# Tuning a nanobody against an MSP domain

The target is an MSP domain-containing protein from Soboliphyme baturini, possibly just one domain of it: MTGLQLEPGKRVSFNAPFLAKQKTAIRLTNKENWPIMYRISLTSPKRYNIDKMNGTLAVEASTLVVIYLNALKFREGMRDVITIEYCRIPQDYSLKFDEKFLSESDVVLRRTLPVHFNL

The starting binder is a 118-residue nanobody: QVQLQESGGGLVQAGGSLRLSCAASGYTGIILLMGWYRQAPGKEREFVAAIDDDGIIYYADSVKGRFTISRDNAKNTVYLQMNSLKPEDTAVYYCAAVLDDDSGQGYWGQGTQVTVSS

Predicted structure:
Amino acid sequence: MTGLQLEPGKRVSFNAPFLAKQKTAIRLTNKENWPIMYRISLTSPKRYNIDKMNGTLAVEASTLVVIYLNALKFREGMRDVITIEYCRIPQDYSLKFDEKFLSESDVVLRRTLPVHFNL
Amino acid sequence: QVQLQESGGGLVQAGGSLRLSCAASGYTGIILLMGWYRQAPGKEREFVAAIDDDGIIYYADSVKGRFTISRDNAKNTVYLQMNSLKPEDTAVYYCAAVLDDDSGQGYWGQGTQVTVSS
Repeated sequence: MTGLQLEPGKRVSFNAPFLAKQKTAIRLTNKENWPIMYRISLTSPKRYNIDKMNGTLAVEASTLVVIYLNALKFREGMRDVITIEYCRIPQDYSLKFDEKFLSESDVVLRRTLPVHFNL
Repeated sequence: QVQLQESGGGLVQAGGSLRLSCAASGYTGIILLMGWYRQAPGKEREFVAAIDDDGIIYYADSVKGRFTISRDNAKNTVYLQMNSLKPEDTAVYYCAAVLDDDSGQGYWGQGTQVTVSS
């Protein structure tokens, strides 16, 4: 199993009608044996606002990432995916998120969650 | 730019009816979804009804069977026929719309007061 636990683990969901903003959350828990830094992306970022797009997690630490869905009409074929990329923070390295460090890391791990639109 | 103008609110006795209208102007593209929210004093804004450009309709459980939403695409206008009104329906009713403009945002009217007396 990967060391970054997601809750929900299989998908995030939003309910019709989509006339106004809705929110949901993903709990991230670091089950690796080392601290991590992470960043979050979406295939269709214009449809969403996320309270934090990146951060760090000490071993066994948890955080909530709140995801807001903007107003929209559902269209057949919408295939939104949330991607969480993360890497190990080495011992004695800064515990702040560092975009360059993550982008240059040789080992970047990924978790993906599809967005489900309940009609 | 785009403007949503509600009308048809007012004071009515319980058991009575009102018809709300919301006209959209200042937009020449397709209005994908139109509908209504309401907000009673001291409460959060709540969904009432919506209709999309394909005619798919949504209702809140609290109004189902009493309220009917309809749409006139030629006039870019949505209507809410409210029957069997109850004092609990008293609120400011807001029109909302989603445009085919890639903005990712909903648009809101200024609201119209509906008051249902016992």

Residues are numbered sequentially along each chain, with no antibody numbering scheme. Every structure and binding effect described here is a computed prediction, and none has been measured.

The site centers on two target loop segments. One, from A16 to A20, is nonpolar and meets the binder's L33, Y37, F47, A50, Y58, V98 and W108. The other runs from A71 to K73. The binder's V98 reaches its first two residues, while L32, D52, D53 and D54 gather around the positively charged lysine.

Each candidate is compared with the baseline, the best design up to that point.

## 1. Q105->R

The binder's Q105, in CDR3, only grazes the target's A71. With Q105->R, the binder is predicted to hold the target about as firmly as before. The arginine makes the same glancing contact, and its charge apparently finds nothing to pair with. The starting design remains the baseline.

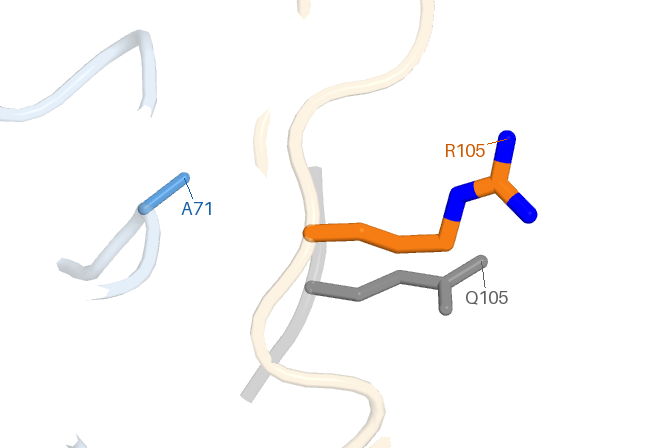
Q105->R beside the target's A71, with the old side chain in gray, the new one in orange and target residues in blue. These views use one predicted model apiece and draw its polar contacts as dashes; the discussion ignores those that don't recur across predictions.

## 2. I56->R

I56 sits in the binder's CDR2 and has no lasting contact with the target. Basically, I56->R pushes predicted binding upward.

The arginine forms a salt bridge with the target's E76. A long, positively charged side chain can reach an acidic partner that a short, nonpolar isoleucine cannot use, which probably accounts for the gain. R56 joins the baseline.

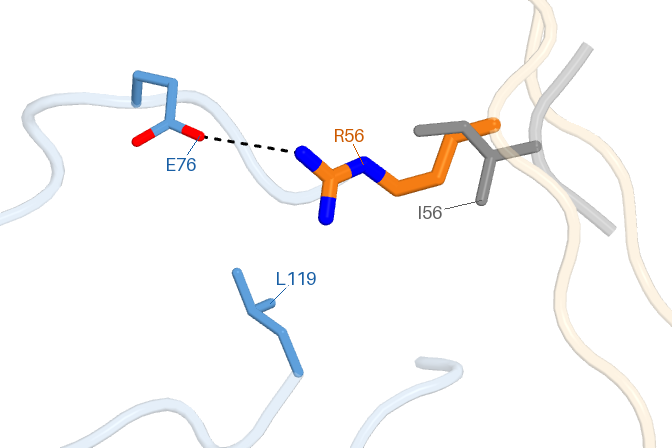
I56->R with the target's E76 and L119.

## 3. D53->G

The binder's D53, also in CDR2, forms a salt bridge with the target's K73. Against the target, the D53->G variant is predicted to perform far worse than the baseline.

The model no longer settles on a bound arrangement. Glycine removes the negative charge and makes the backbone more flexible, and either could disrupt the acidic cluster around the lysine. D53 stays.

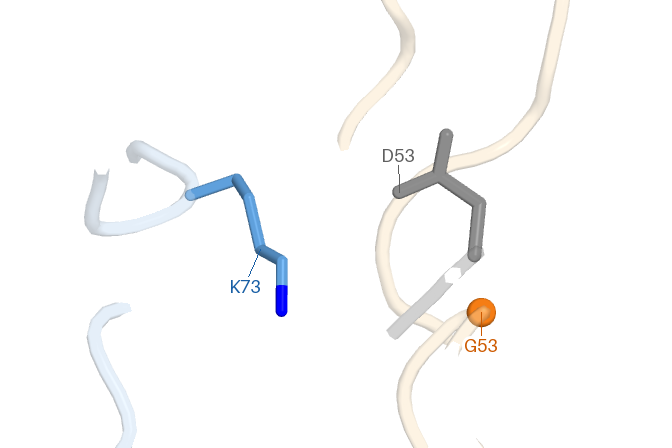
D53->G with the target's K73.

## 4. D52->N

Next door, the binder's D52 rests against the target's K73 without forming a salt bridge. Once D52->N is introduced, the predicted interaction weakens.

The complex is too uncertain to read contacts from. Asparagine has nearly the shape of aspartate but no charge, so a negative charge near the lysine may help even without a direct pairing. The baseline keeps D52.

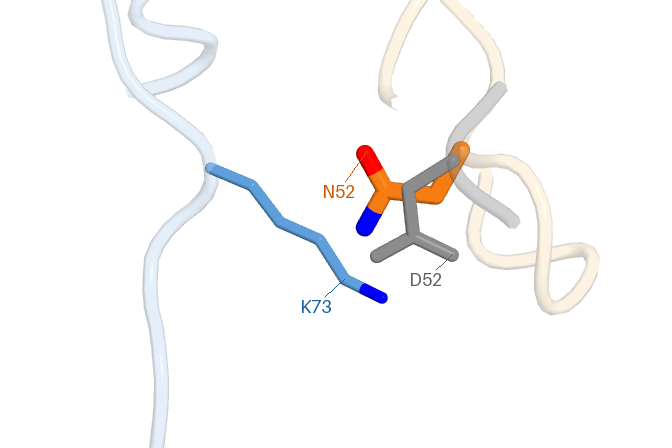
D52->N with the target's K73.

## 5. Y58->A

The binder's Y58, in CDR2, lies against the target's A16 and P17. When Y58->A is modeled, the complex is severely destabilized.

No dependable binding geometry emerges. Aromatic rings make good partners for proline, and alanine's methyl group is probably far too small to cover the same surface. The mutation is dropped.

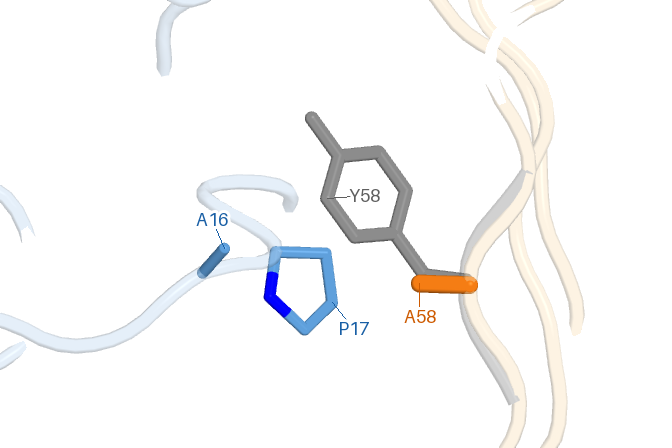
Y58->A, laid onto the earlier design's pose, with the target's A16 and P17.

## 6. L33->R

In the binder's CDR1, L33 makes a hydrophobic contact with the target's L19. There is reason to expect that L33->R makes binding much weaker.

The model cannot place this candidate with any certainty. Burying a charge among nonpolar side chains is costly, and that is the likely problem. L33 is retained.

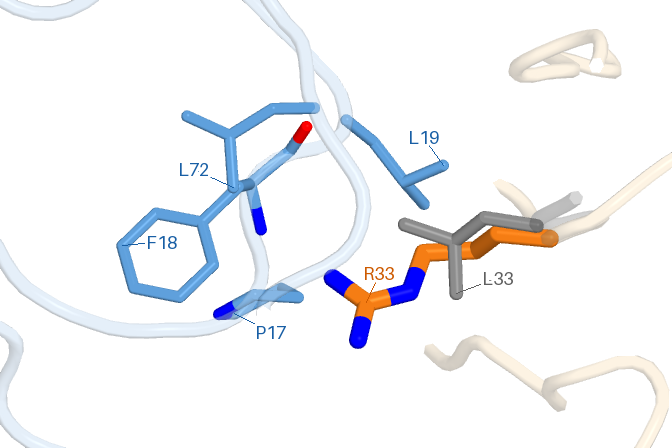
L33->R with the target's P17, F18, L19 and L72.

## 7. R56->P

The binder's R56 is paired with the target's E76 in the baseline. With R56->P, the binder is predicted to hold the target less firmly.

How this variant would dock is unclear. Proline cannot make the salt bridge, and its ring restricts the backbone, which may also distort CDR2. Arginine keeps its place.

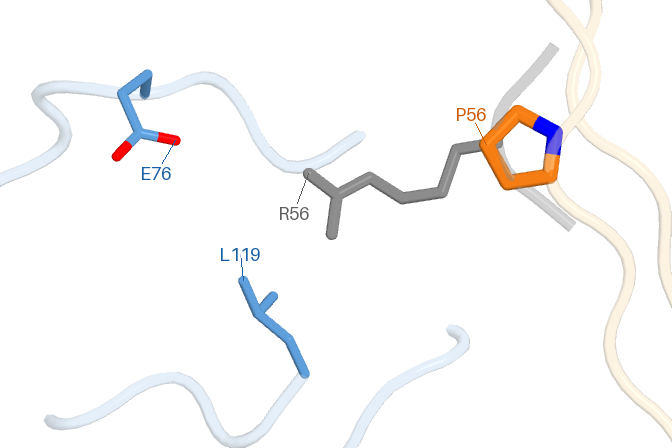
R56->P with the target's E76 and L119.

## 8. G104->N

G104, in the binder's CDR3, makes a backbone-to-backbone hydrogen bond with the target's A71. Basically, G104->N pushes computed binding upward.

The asparagine leans against K46, in a target helix, and a hydrogen bond involving the backbone now links it to the target's N70. Elsewhere, the binder's Y37 and W108 come against the target's A20, and its A96 meets the target's L19, while the R56 salt bridge with E76 disappears.

A small polar side chain seems to suit this polar edge of the site, and a closer fit around L19 and A20 may outweigh the lost bridge. The baseline now carries R56 and N104.

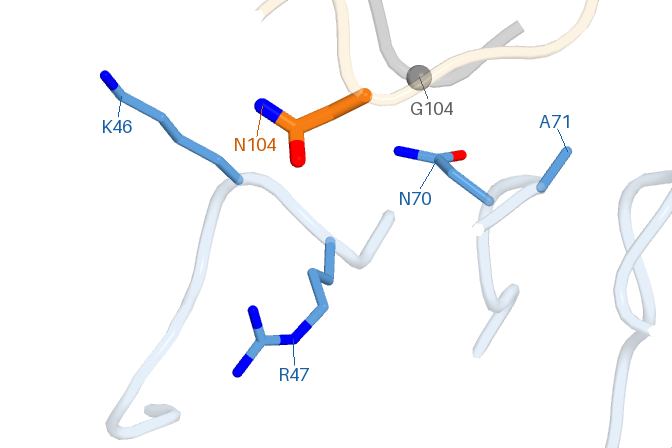
G104->N with the target's K46, R47, N70 and A71.

## 9. Q105->R

This mutation returns with N104 as its neighbor, and the binder's Q105 still just brushes the target's A71. Against the target, the Q105->R variant is predicted to perform on par with the baseline.

Arginine again makes only marginal contact. The same result in both backgrounds suggests that this side chain contributes little, and glutamine stays.

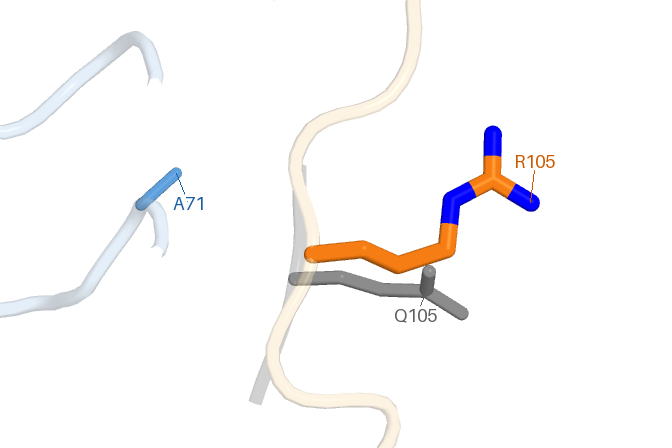
Q105->R with the target's A71.

## 10. D53->Q

The binder's D53 still has its salt bridge to the target's K73. Once D53->Q is introduced, the modeled interaction weakens.

Glutamine hardly reaches the lysine, and the binder's other aspartates rearrange: D52 gains a salt bridge to K73 and D54 loses its own. The cluster can apparently adapt, but not enough to make up for the missing charge. D53 is kept.

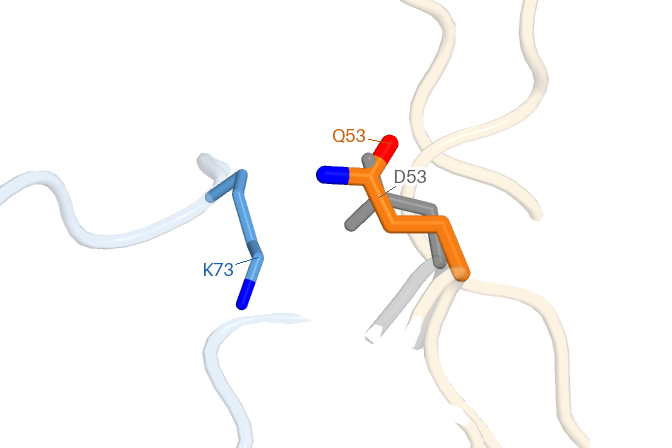
D53->Q with the target's K73.

## 11. L33->T

Here the binder's L33, which sits against the target's L19, becomes a smaller, branched residue. When L33->T is modeled, the complex is strongly destabilized.

Threonine still touches L19, but the hydrogen bond between the binder's N104 and the target's N70 is lost. Keeping a contact does not guarantee keeping its value. Both threonine and arginine are more polar than leucine, so this position probably needs a well-fitting hydrophobic side chain. Leucine remains.

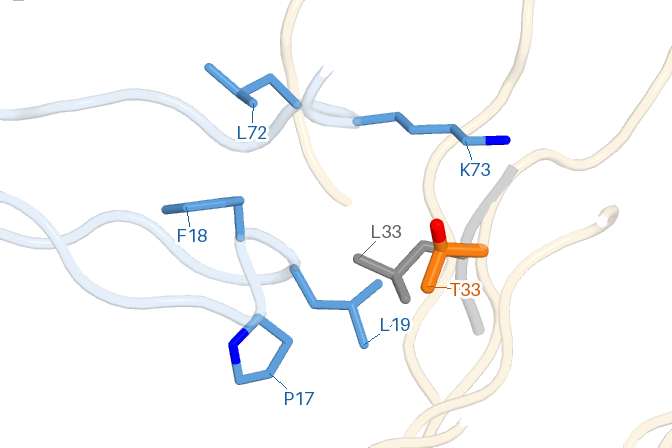
L33->T with the target's P17, F18, L19, L72 and K73.

## 12. D53->P

This candidate puts proline in place of the binder's D53, a salt-bridge partner of the target's K73. There is reason to expect that D53->P makes binding far weaker, and it is not carried forward.

The prediction yields no trustworthy complex. Glycine, glutamine and proline all remove the charge, which is the likely shared cause. Glycine and proline also change the backbone's preferences, which may explain why they cost more.

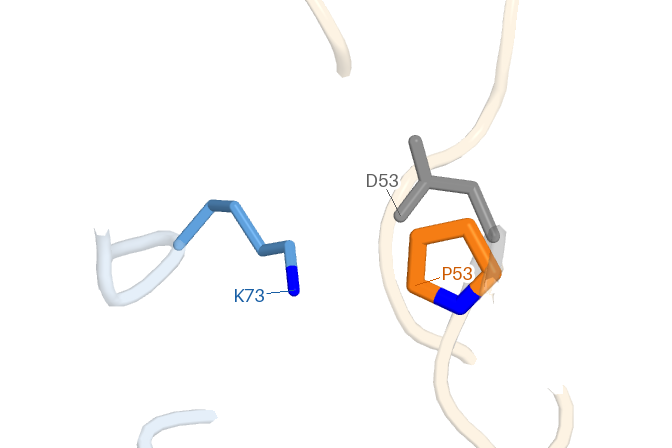
D53->P with the target's K73.

## 13. V98->W

The binder's V98, in CDR3, touches both target loops, at L19 and at A71 and L72. With V98->W, the binder is predicted to hold the target much less firmly.

No well-defined docking survives. Tryptophan is hydrophobic too, but it is probably too bulky for a space that valine already fills. V98 stays.

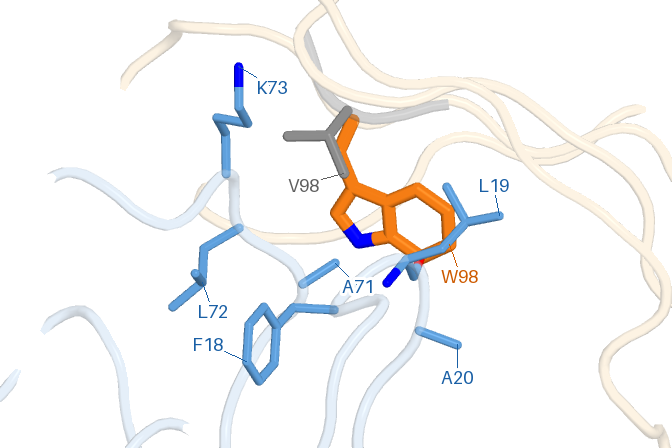
V98->W, laid onto the earlier design's pose, with the target's F18, L19, A20, A71, L72 and K73.

## 14. A96->M

Nearby in CDR3, the binder's A96 is in contact with the target's L19. Basically, A96->M pushes predicted binding sharply downward.

The model is unsure where the binder belongs. The longer methionine plausibly takes up room that L19 needs, so extra hydrophobic bulk becomes an obstacle. The baseline keeps alanine.

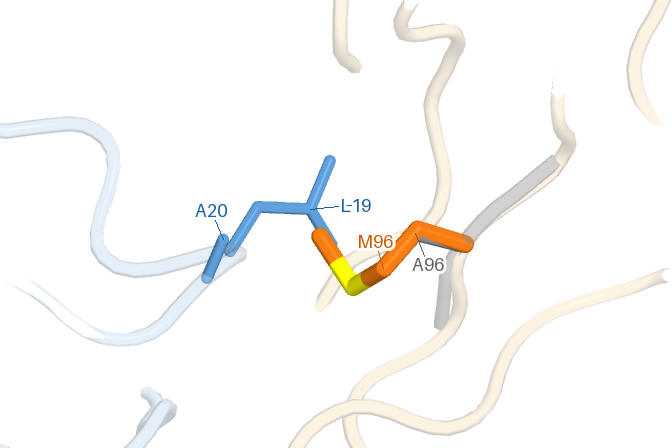
A96->M, laid onto the earlier design's pose, with the target's L19 and A20.

## 15. Y58->N

The ring of the binder's Y58 covers the target's A16 and P17. Against the target, the Y58->N variant is predicted to perform worse than the baseline.

Asparagine keeps no consistent contact with the target. Like alanine, it presumably lacks the broad face needed to cover this patch. The mutation is set aside.

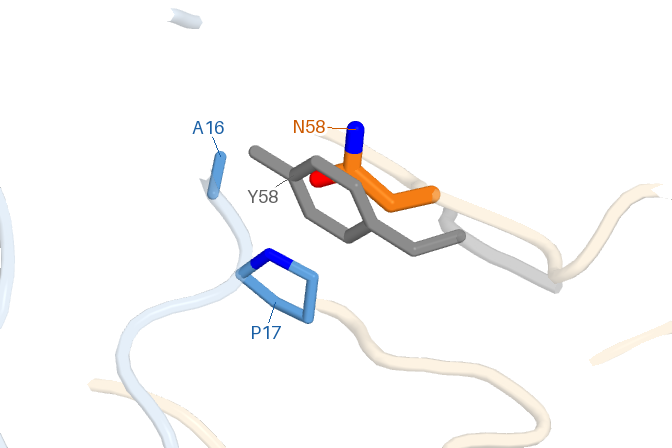
Y58->N with the target's A16 and P17.

## 16. V98->P

The binder's V98, nestled among the target's L19, A71 and L72, is swapped for a residue of similar size. Once V98->P is introduced, the predicted interaction weakens drastically.

There is no reliable complex to inspect. Proline lacks valine's branched shape and backbone NH, and it may bend CDR3 out of position. Together with the tryptophan result, this suggests that the spot demands a particular shape as well as nonpolar character. Valine is retained.

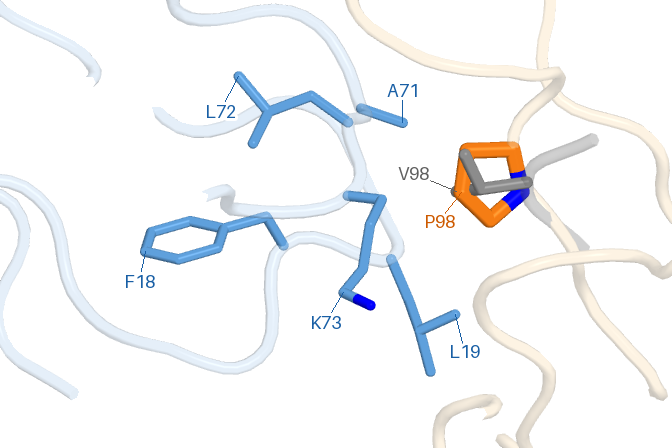
V98->P with the target's F18, L19, A71, L72 and K73.

## 17. G35->R

G35, in the binder's CDR1, makes only the faintest contact with the target's L19. When G35->R is modeled, the complex is greatly destabilized.

The binder has no convincing placement. Glycine's contribution may be the space it leaves for L19, which arginine would crowd with both bulk and charge. A faint contact therefore need not mean that a position is free to change. G35 stays.

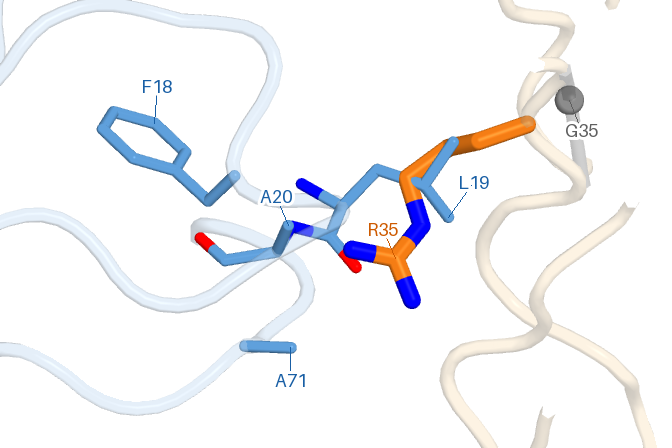
G35->R, laid onto the earlier design's pose, with the target's F18, L19, A20 and A71.

## 18. Y58->W

The binder's Y58, still over the target's A16 and P17, becomes tryptophan. There is reason to expect that Y58->W makes binding stronger.

Tryptophan keeps both contacts. In addition, the binder's L33 now reaches the target's F18, and its R56 rests against the target's L119. The larger ring probably covers the patch more fully and helps its neighbors settle in, consistent with the losses seen for alanine and asparagine. W58 enters the baseline.

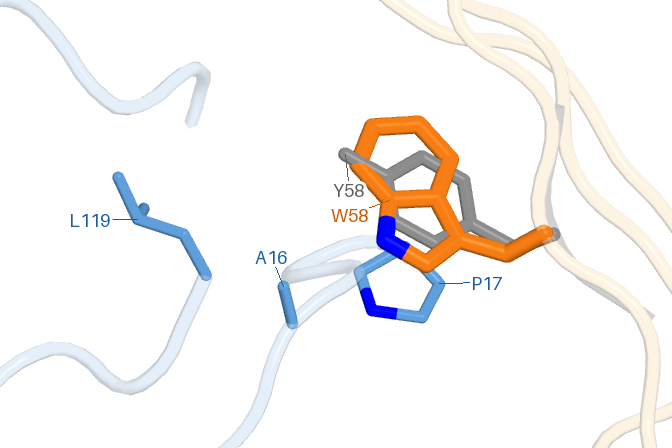
Y58->W with the target's A16, P17 and L119.

## What this target wants

The best design combines I56->R, G104->N and Y58->W: QVQLQESGGGLVQAGGSLRLSCAASGYTGIILLMGWYRQAPGKEREFVAAIDDDGRIWYADSVKGRFTISRDNAKNTVYLQMNSLKPEDTAVYYCAAVLDDDSNQGYWGQGTQVTVSS

It is predicted to bind far better than the starting nanobody, although confidence in the modeled interface is only moderate.

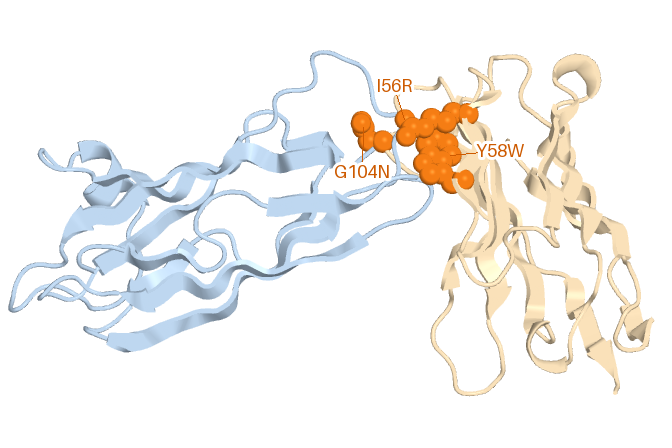
The whole final complex, with the target in pale blue, the binder in pale orange and side chains that differ from the start as orange spheres.

The predictions favor a close, nonpolar fit around the target's L19. On the binder, that means leucine at 33, valine at 98, and the small G35 and A96 to leave room. Over the target's A16 and P17, they favor a large aromatic side chain at binder position 58, with tryptophan the best of those tried.

Around the target's K73, they favor negative charge, at both D52 and D53 of the binder. D54 also pairs with that lysine but was never mutated. At the margins, asparagine at binder position 104 engages the target's K46 and N70. Arginine is preferred at 56, though its partner shifts from the target's E76 to L119, so its value in the final design cannot be pinned on a salt bridge. Position 105 accepts glutamine or arginine about equally.

The changes to avoid, by these predictions, are adding bulk or polarity next to the target's L19, neutralizing the aspartates near K73, shrinking the binder's ring at 58, and placing proline at 53, 56 or 98.